Designing an antibody against a carrier domain

The target is a carrier domain-containing protein from Acidobacteriota, possibly just one domain of it. The site covers a helix and nearby loops, where hydrophobic side chains lie among acidic ones.

Target: MNDAFILAGIRDVARKHVGWEGPIEPDMRLVEDLSLDSIKLLTLAIEVENRFQICLDPERDHELITVRDLVAAISHQISDTQKPEEENSHRDTEDTE

Starting antibody Fv: VH: EVQLVESGGGLVKPGGSLRLSCAASGFYSRYALDSWVRQTPEKRLEWVATIVQIINMRYFPDSVQGRFTISRDNAKNSLYLQMNSLRAEDTAVYYCARYNILAEDEPSMSWGQGTTVTVSS VL: DIVMTQTPLSLSVTPGQPASISCKSSQSLVSSNGNSLLNWYLQKPGQSPQLLIYLASNRASGVPDRFSGSGSGTDFTLKISRVEAEDVGVYYCLQILGLPSTFGGGTKVEIK

Folding the sequences together gives this model.
Amino acid sequence: MNDAFILAGIRDVARKHVGWEGPIEPDMRLVEDLSLDSIKLLTLAIEVENRFQICLDPERDHELITVRDLVAAISHQISDTQKPEEENSHRDTEDTE
Amino acid sequence: EVQLVESGGGLVKPGGSLRLSCAASGFYSRYALDSWVRQTPEKRLEWVATIVQIINMRYFPDSVQGRFTISRDNAKNSLYLQMNSLRAEDTAVYYCARYNILAEDEPSMSWGQGTTVTVSS
Amino acid sequence: DIVMTQTPLSLSVTPGQPASISCKSSQSLVSSNGNSLLNWYLQKPGQSPQLLIYLASNRASGVPDRFSGSGSGTDFTLKISRVEAEDVGVYYCLQILGLPSTFGGGTKVEIK
């Protein structure tokens, strides 16, 4: 559910802002398989943050090498952003967009 | 305006270890590329480590792969180079560098003053 | 990695005479926005490298107009129209398109 939605968003960002017209699949590597130079890589990261209204947190995430890594990092940040503010632990109504 | 100050250089025997630090002052950008670059006694400039901060991606040339690691402490605005299994050919002046490639006016690399590492028996 | 080949390795120049330095990359440095992502640096004795030219042809702030850069794609040239004593040092080209960034081997400029 979340992964398919996130992957679709990554594909849209890559097409619109990076000019990538090829396939994007989870096991593809961000630099080598998407042929990203330094500008395109940073543009992808920025526009992903804008698309999902998140801030990637490199201190909490492992190195993002593959599309799967990026999907997982986005998924994690969406969950954190949508959680209610609490003094104690939470029992949330939902985590979906 | 960014100022970078390297420290931690010194004399070390082959096989030893050394940790270099780079303190940055001024604006931090999570979209900057942070690097360690070394200048050999022959005055060649060699890249030795890069971190793409936003995605925590790290790059090393084959000459140092598996021996050097790069890390960053965002709270201290500091960059680190851990150098292990040092060899004589690692003797150089080590610079930290920050590159803001997305700057529209003047995309350039900011450099520190360098710290000297000497690997000698 | 993108290999940068810089020639000559050294120049000995009479003051007031021109100098020319070549830099060639193993692949195109043209980015998606059409710029050639190549910078030139000068390292004066005892100093850190300082920027002279960015994006192949633009002089950095405070750089004298006797310095000029040209070229696109894979072949680049730095020219000094009249070499002065303060221009002594080692000149480097640097590509910033690829990951990682890579340097030319350097050109030492001396006054004869």

All structures and outcomes here come from computation, not from an assay. Numbering runs sequentially along each chain, without an antibody scheme. Binder residues are marked heavy or light, and all others belong to the target. Each step makes its swaps in the template, the best design so far.

1. Problem: Heavy Ile55, in CDR-H2, rests against Leu41 and Leu64 and shares a backbone hydrogen bond with Leu64. Is predicted binding gained or reduced with heavy Ile55Leu? Solution: Gained, and the swap enters the template. Leucine keeps those contacts, while heavy Met57 now reaches Leu30 and Leu41. Moving the side-chain branch outward may let the loop settle better.

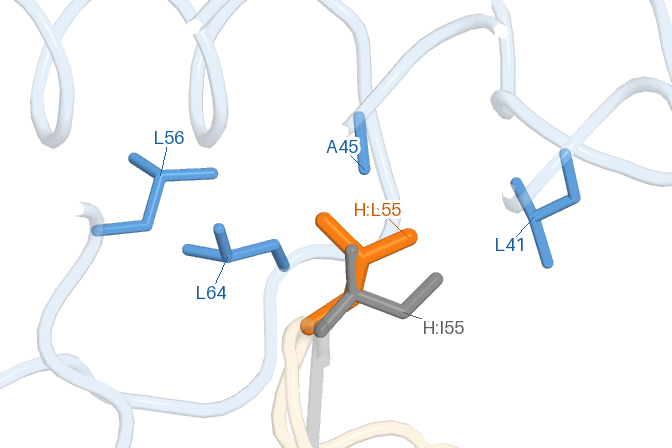
Heavy Ile55Leu, old side chain gray and new orange, with target Leu41, Ala45, Leu56 and Leu64 in blue. Only one of the repeated predictions is pictured each time, with dashes for its possible hydrogen bonds; the text follows the consensus of the predictions, so the two can differ.

2. Problem: Light Ser31, in CDR-L1, grazes Ile39. Does light Ser31Ala weaken or strengthen the modelled grip? Solution: Neither, the grip is essentially unchanged, and the template stays. Alanine also grazes Ile39, so the hydroxyl seems dispensable.

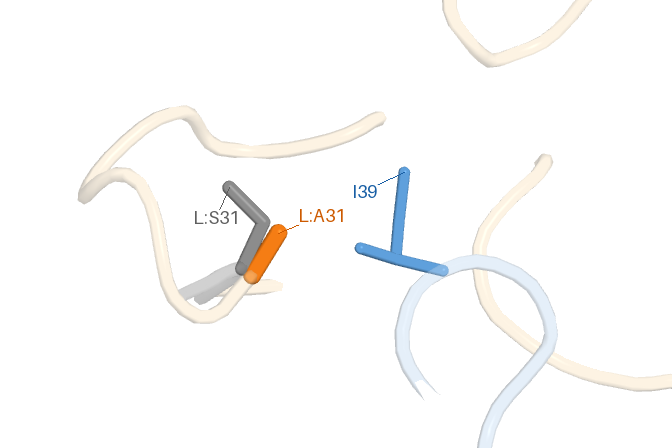
Light Ser31Ala with target Ile39.

3. Problem: Heavy Leu33 (CDR-H1) and heavy Leu102 (CDR-H3) touch Leu42, while the heavy Arg58 backbone hydrogen-bonds to Glu63. Would you expect heavy Leu33Gln + Arg58Trp + Leu102Gly to help engagement? Solution: No, it is predicted to hinder engagement greatly. The binder shifts, both former leucine positions leave Leu42, and backbone bonds to Leu64 and Ser38 disappear, though the tryptophan lies against Glu63. Lost hydrophobic packing is a plausible cause, but no swap is isolated.

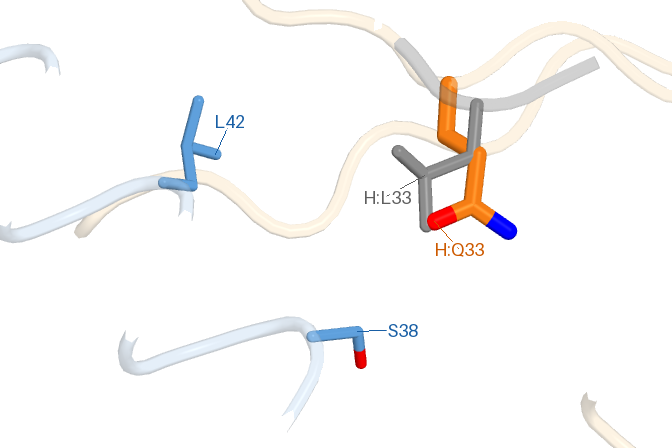
Heavy Leu33Gln with target Ser38 and Leu42.

4. Problem: In CDR-H1, heavy Phe27 has no stable contact, heavy Arg30 salt-bridges Glu49 and bonds to the Leu56 backbone, and heavy Tyr31 touches Ile46 and hydrogen-bonds to Glu49. With heavy Phe27Arg + Arg30Leu + Tyr31Asp, is predicted binding tighter, looser or the same? Solution: Looser. Among these positions, only the aspartate still touches the target, at Ile46. The polar links are gone, and an acid near Glu49 may be repelled.

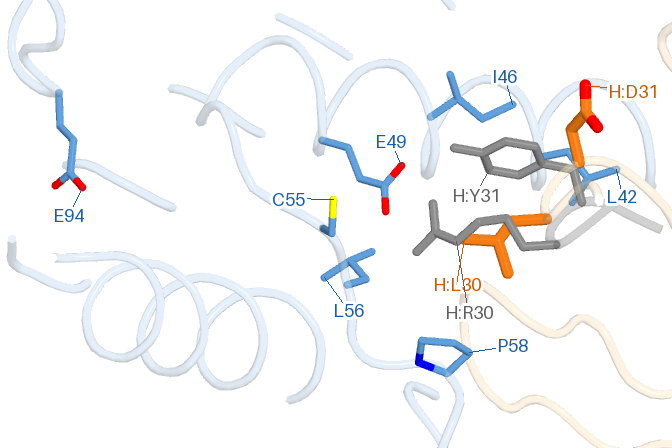
Heavy Arg30Leu + Tyr31Asp with target residues including Ile46, Glu49 and Leu56.

5. Problem: Heavy Ile54 touches Ala45 and Leu56, heavy Leu55 meets Leu41 and Leu64, and light Ser31 grazes Ile39. Is computed binding increased, decreased or unchanged by heavy Ile54Phe + heavy Leu55Ile + light Ser31Phe? Solution: Greatly decreased. Both rings find new contacts, but heavy Phe54 leaves Leu56, and heavy Ile55 lacks the Leu41 contact and the Leu64 backbone bond. Isoleucine made both in the starting design, so the added bulk may be displacing the loop.

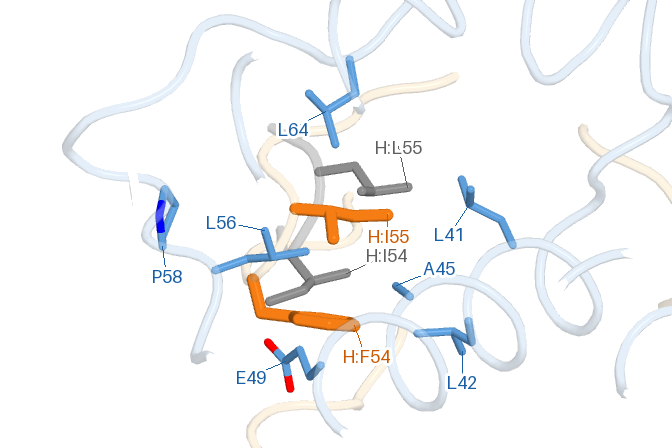
Heavy Ile54Phe + Leu55Ile with target residues including Leu41, Ala45, Leu56 and Leu64.

6. Problem: Heavy Arg30 pairs with Glu49 and the Leu56 backbone. Does heavy Arg30Val leave predicted binding intact? Solution: Yes, essentially untouched, and the template stays. Valine gives up both links and leans on Pro58. The salt bridge apparently adds little, perhaps because water competes for its charges.

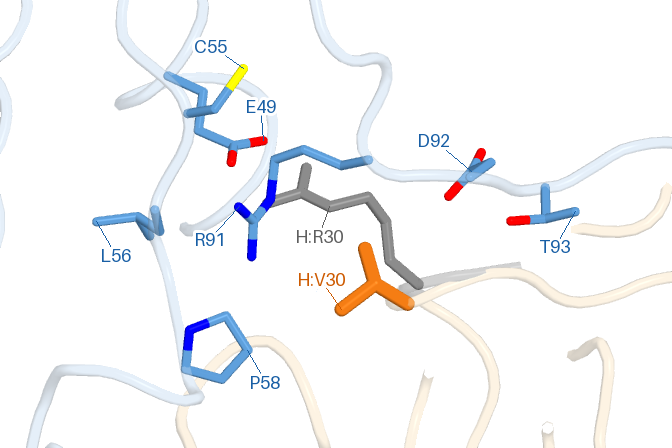
Heavy Arg30Val with target residues including Glu49, Leu56 and Pro58.

7. Problem: Heavy Met57 lies against Leu30, Val31, Leu41 and Leu64, heavy Leu102 against Leu42, and light Leu37 against Ile39. Is predicted binding gained or reduced with heavy Met57Ile + heavy Leu102Asp + light Leu37Ile? Solution: Reduced. Heavy Ile57 keeps only Leu64, and the other new residues make no lasting contact. Each swap removes hydrophobic packing, so any of them could contribute.

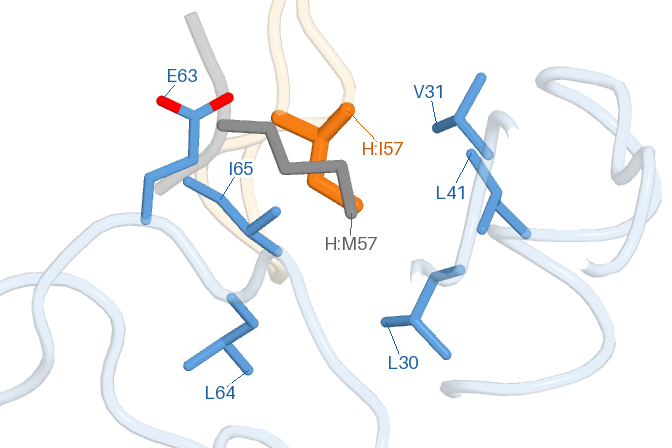
Heavy Met57Ile with target residues including Leu30, Val31, Leu41 and Leu64.

8. Problem: Heavy Leu102 covers Leu42. Does heavy Leu102Ala weaken or strengthen the modelled grip? Solution: It weakens it. Alanine falls short of the target, although heavy Ile101 picks up Leu42. This lone swap suggests that a sizeable hydrophobic side chain matters here, which fits the glycine and aspartate results.

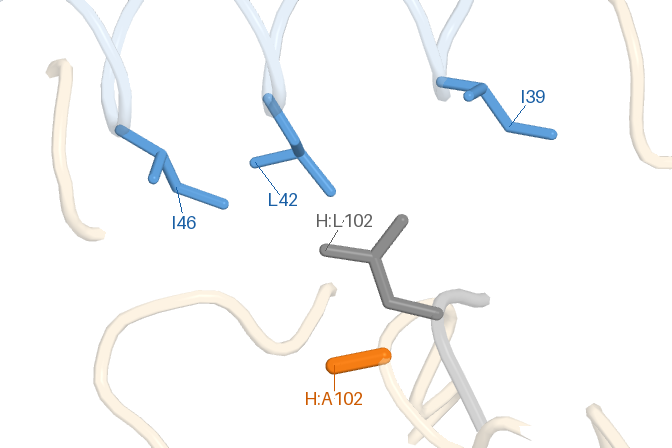
Heavy Leu102Ala with target Ile39, Leu42 and Ile46.

9. Problem: Heavy Leu33 touches Leu42, heavy Gln53 touches Pro58, and heavy Tyr59 brushes Val31. Would you expect heavy Leu33Phe + Gln53Val + Tyr59Phe to help engagement? Solution: Yes, it is predicted to help, and all three swaps enter the template. Heavy Phe33 spans Ser38 and Leu42, while the other new residues only skim the target. Heavy Ile101 also gains Leu42, and light Leu99 gains Val31. Fuller packing on the helix may explain the gain, though no swap can claim it alone.

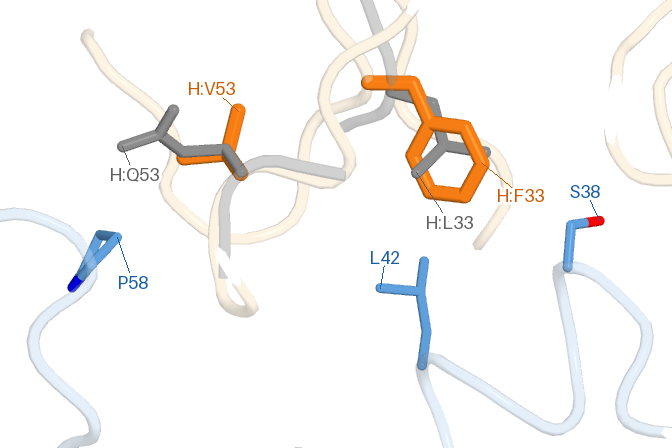
Heavy Leu33Phe + Gln53Val with target Ser38, Leu42 and Pro58.

10. Problem: Heavy Ile54 meets Ala45 and Leu56, heavy Leu55 meets Leu41 and Leu64, and light Ser32 brushes Ile39 and Lys40. What is the verdict on heavy Ile54Leu + heavy Leu55His + light Ser32Gly: tighter, looser or the same? Solution: Predicted binding is far looser. The binder cannot be placed reliably, so contacts offer no explanation. Polar histidine among leucines is one possible cause.

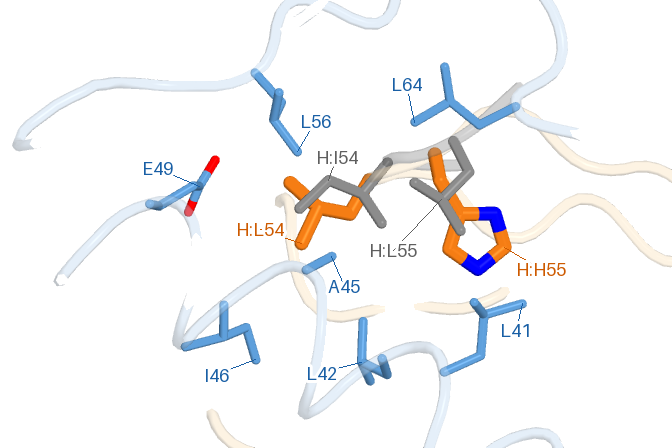
Heavy Ile54Leu + Leu55His with target residues including Leu41, Ala45, Leu56 and Leu64.

11. Problem: Heavy Tyr28 skims Pro58, heavy Arg30 links to Glu49 and Leu56, and light Ser31 grazes Ile39. Is computed binding increased, decreased or unchanged by heavy Tyr28His + heavy Arg30Pro + light Ser31Thr? Solution: About unchanged, and the template stays. Neither new heavy residue holds the target, and threonine still grazes Ile39. Again the arginine looks optional.

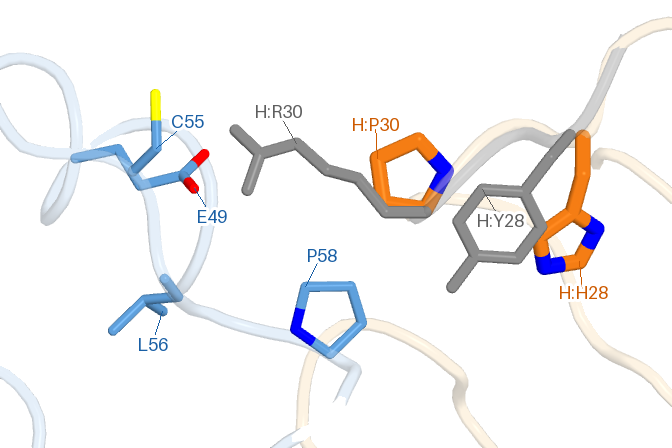
Heavy Tyr28His + Arg30Pro with target Glu49, Cys55, Leu56 and Pro58.

12. Problem: Heavy Tyr31 touches Ile46, heavy Ile54 touches Ala45 and Leu56, and light Leu99 (CDR-L3) touches Val31 and Ser38. Does heavy Tyr31Met + heavy Ile54Arg + light Leu99Thr leave predicted binding intact? Solution: No, it impairs it severely. The binder moves. Methionine meets Leu42 and Ile46, heavy Arg54 trades Leu56 for a salt bridge with Glu49, and threonine merely brushes Ser38. The charge pair probably cannot repay the disturbed packing.

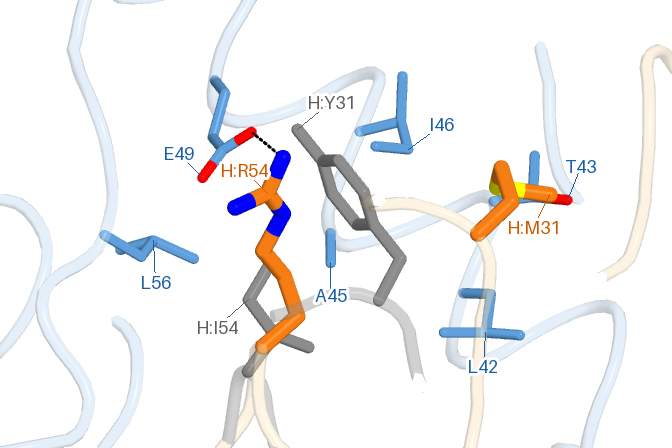
Heavy Tyr31Met + Ile54Arg with target residues including Ala45, Ile46, Glu49 and Leu56.

13. Problem: Heavy Ile54 sits on Ala45 and Leu56, heavy Leu55 on Leu41 and Leu64, and heavy Ile101 on Ile39 and Leu42. Is predicted binding gained or reduced with heavy Ile54Val + Leu55Phe + Ile101Pro? Solution: Gained, and all three swaps enter the template. Valine keeps the old contacts, phenylalanine adds Leu30 and Ala45 with the Leu64 backbone bond preserved, and proline meets Ser38 and Leu42. The ring may fill the hydrophobic hollow better beside a smaller neighbour, but the contributions are not separated.

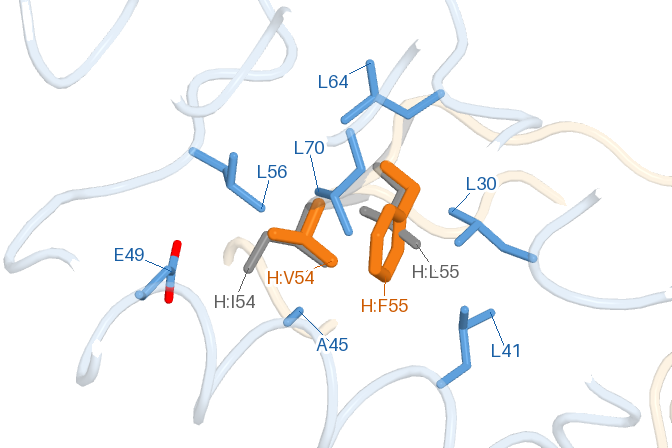
Heavy Ile54Val + Leu55Phe with target residues including Leu30, Leu41, Ala45, Leu56 and Leu64.

14. Problem: Light Ser32 brushes Ile39 and Lys40, the light Ile96 backbone bonds to Ser38, and light Leu99 covers Val31, Asp37 and Ser38. Does light Ser32Asp + Ile96Asn + Leu99Lys weaken or strengthen the modelled grip? Solution: It weakens it. Aspartate salt-bridges Lys40 and asparagine keeps the backbone bond, but lysine retains only Val31. Poorer packing around Ser38 may outweigh the new bridge.

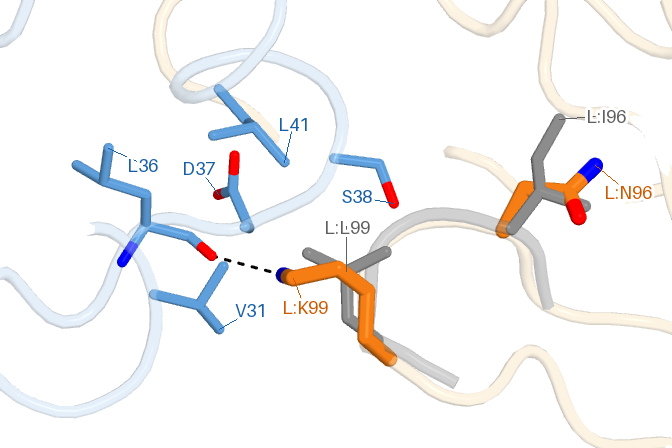
Light Ile96Asn + Leu99Lys with target residues including Val31, Asp37 and Ser38.

15. Problem: Heavy Phe33 and heavy Pro101 both cover Ser38 and Leu42, while light Leu97 touches Asp37 and Ile39 and hydrogen-bonds to Ser38 through its backbone. Would you expect heavy Phe33Trp + heavy Pro101Asp + light Leu97Ser to help engagement? Solution: No, it is predicted to hinder it. Tryptophan keeps only Ser38, aspartate loses touch, and serine retains just a backbone bond to Ser38. Thinner cover over Ile39 and Leu42 is a likely cost.

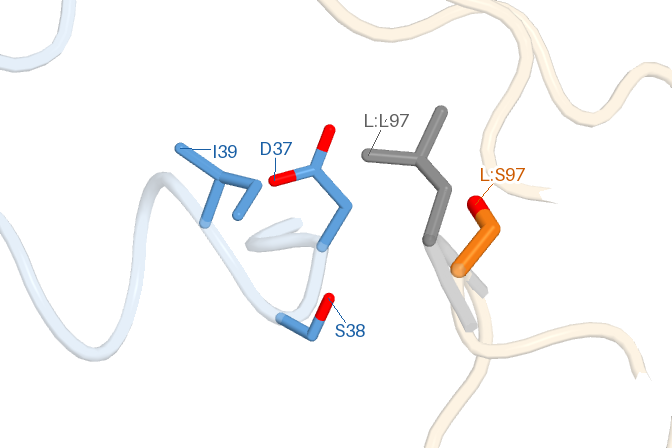
Light Leu97Ser with target Asp37, Ser38 and Ile39.

16. Problem: Heavy Phe59 now rests on Val31 and light Ser31 on Ile39, while heavy Asp105 has no stable contact. With heavy Phe59Tyr + heavy Asp105Glu + light Ser31Ala, is predicted binding tighter, looser or the same? Solution: About the same, and the template stays. Tyrosine skims Val31 and Glu32, glutamate stays clear, and alanine keeps Ile39. These mild swaps probably spare the centre of the interface.

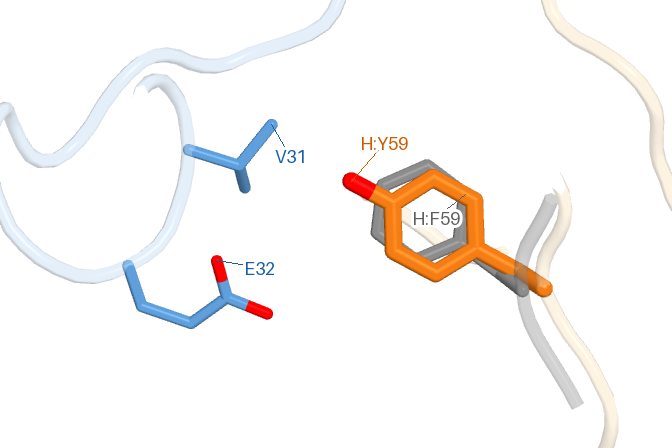
Heavy Phe59Tyr with target Val31 and Glu32.

The best design is the template from step 13, predicted to bind far better than the start. It carries heavy Leu33Phe + Gln53Val + Ile54Val + Ile55Phe + Tyr59Phe + Ile101Pro, with the light chain unchanged.

Final design: VH: EVQLVESGGGLVKPGGSLRLSCAASGFYSRYAFDSWVRQTPEKRLEWVATIVVVFNMRFFPDSVQGRFTISRDNAKNSLYLQMNSLRAEDTAVYYCARYNPLAEDEPSMSWGQGTTVTVSS VL: DIVMTQTPLSLSVTPGQPASISCKSSQSLVSSNGNSLLNWYLQKPGQSPQLLIYLASNRASGVPDRFSGSGSGTDFTLKISRVEAEDVGVYYCLQILGLPSTFGGGTKVEIK

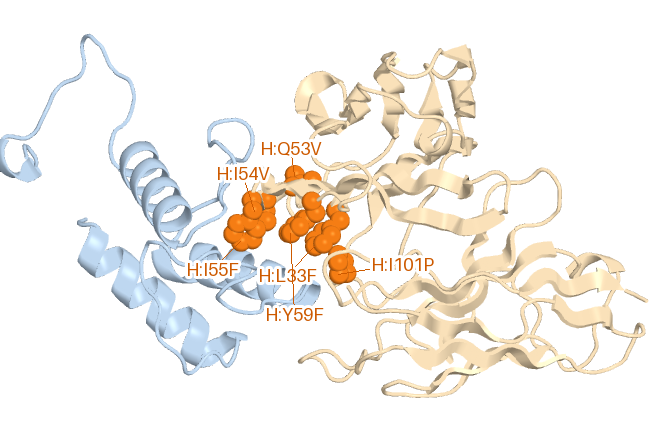
The final complex, target pale blue and binder pale orange, with side chains that differ from the start as orange spheres.

The predictions favor closely fitted hydrophobic packing. In CDR-H2, that means valine or isoleucine at heavy 54 against Ala45 and Leu56, a large nonpolar residue at heavy 55 against Leu41 and Leu64, and flexible heavy Met57 reaching Leu30 and Val31. Heavy Val54 beside heavy Phe55 is the pairing in the best design.

Along the helix, they favor heavy Tyr31, heavy Phe33, heavy Pro101 and heavy Leu102 around Leu42, with light Leu97 and light Leu99 around Asp37 and Ser38. The backbone hydrogen bonds to Leu64 and Ser38 persist in every template. Single swaps support the importance of heavy 55 and heavy 102, while the other preferences rest on combinations.

Heavy 30, heavy 59 and light 31 have some latitude, the last with small residues. The predictions generally disfavor shrinking heavy 102, placing a ring or charge at heavy 54, and replacing the central hydrophobic residues with polar ones, even when the design gains a salt bridge.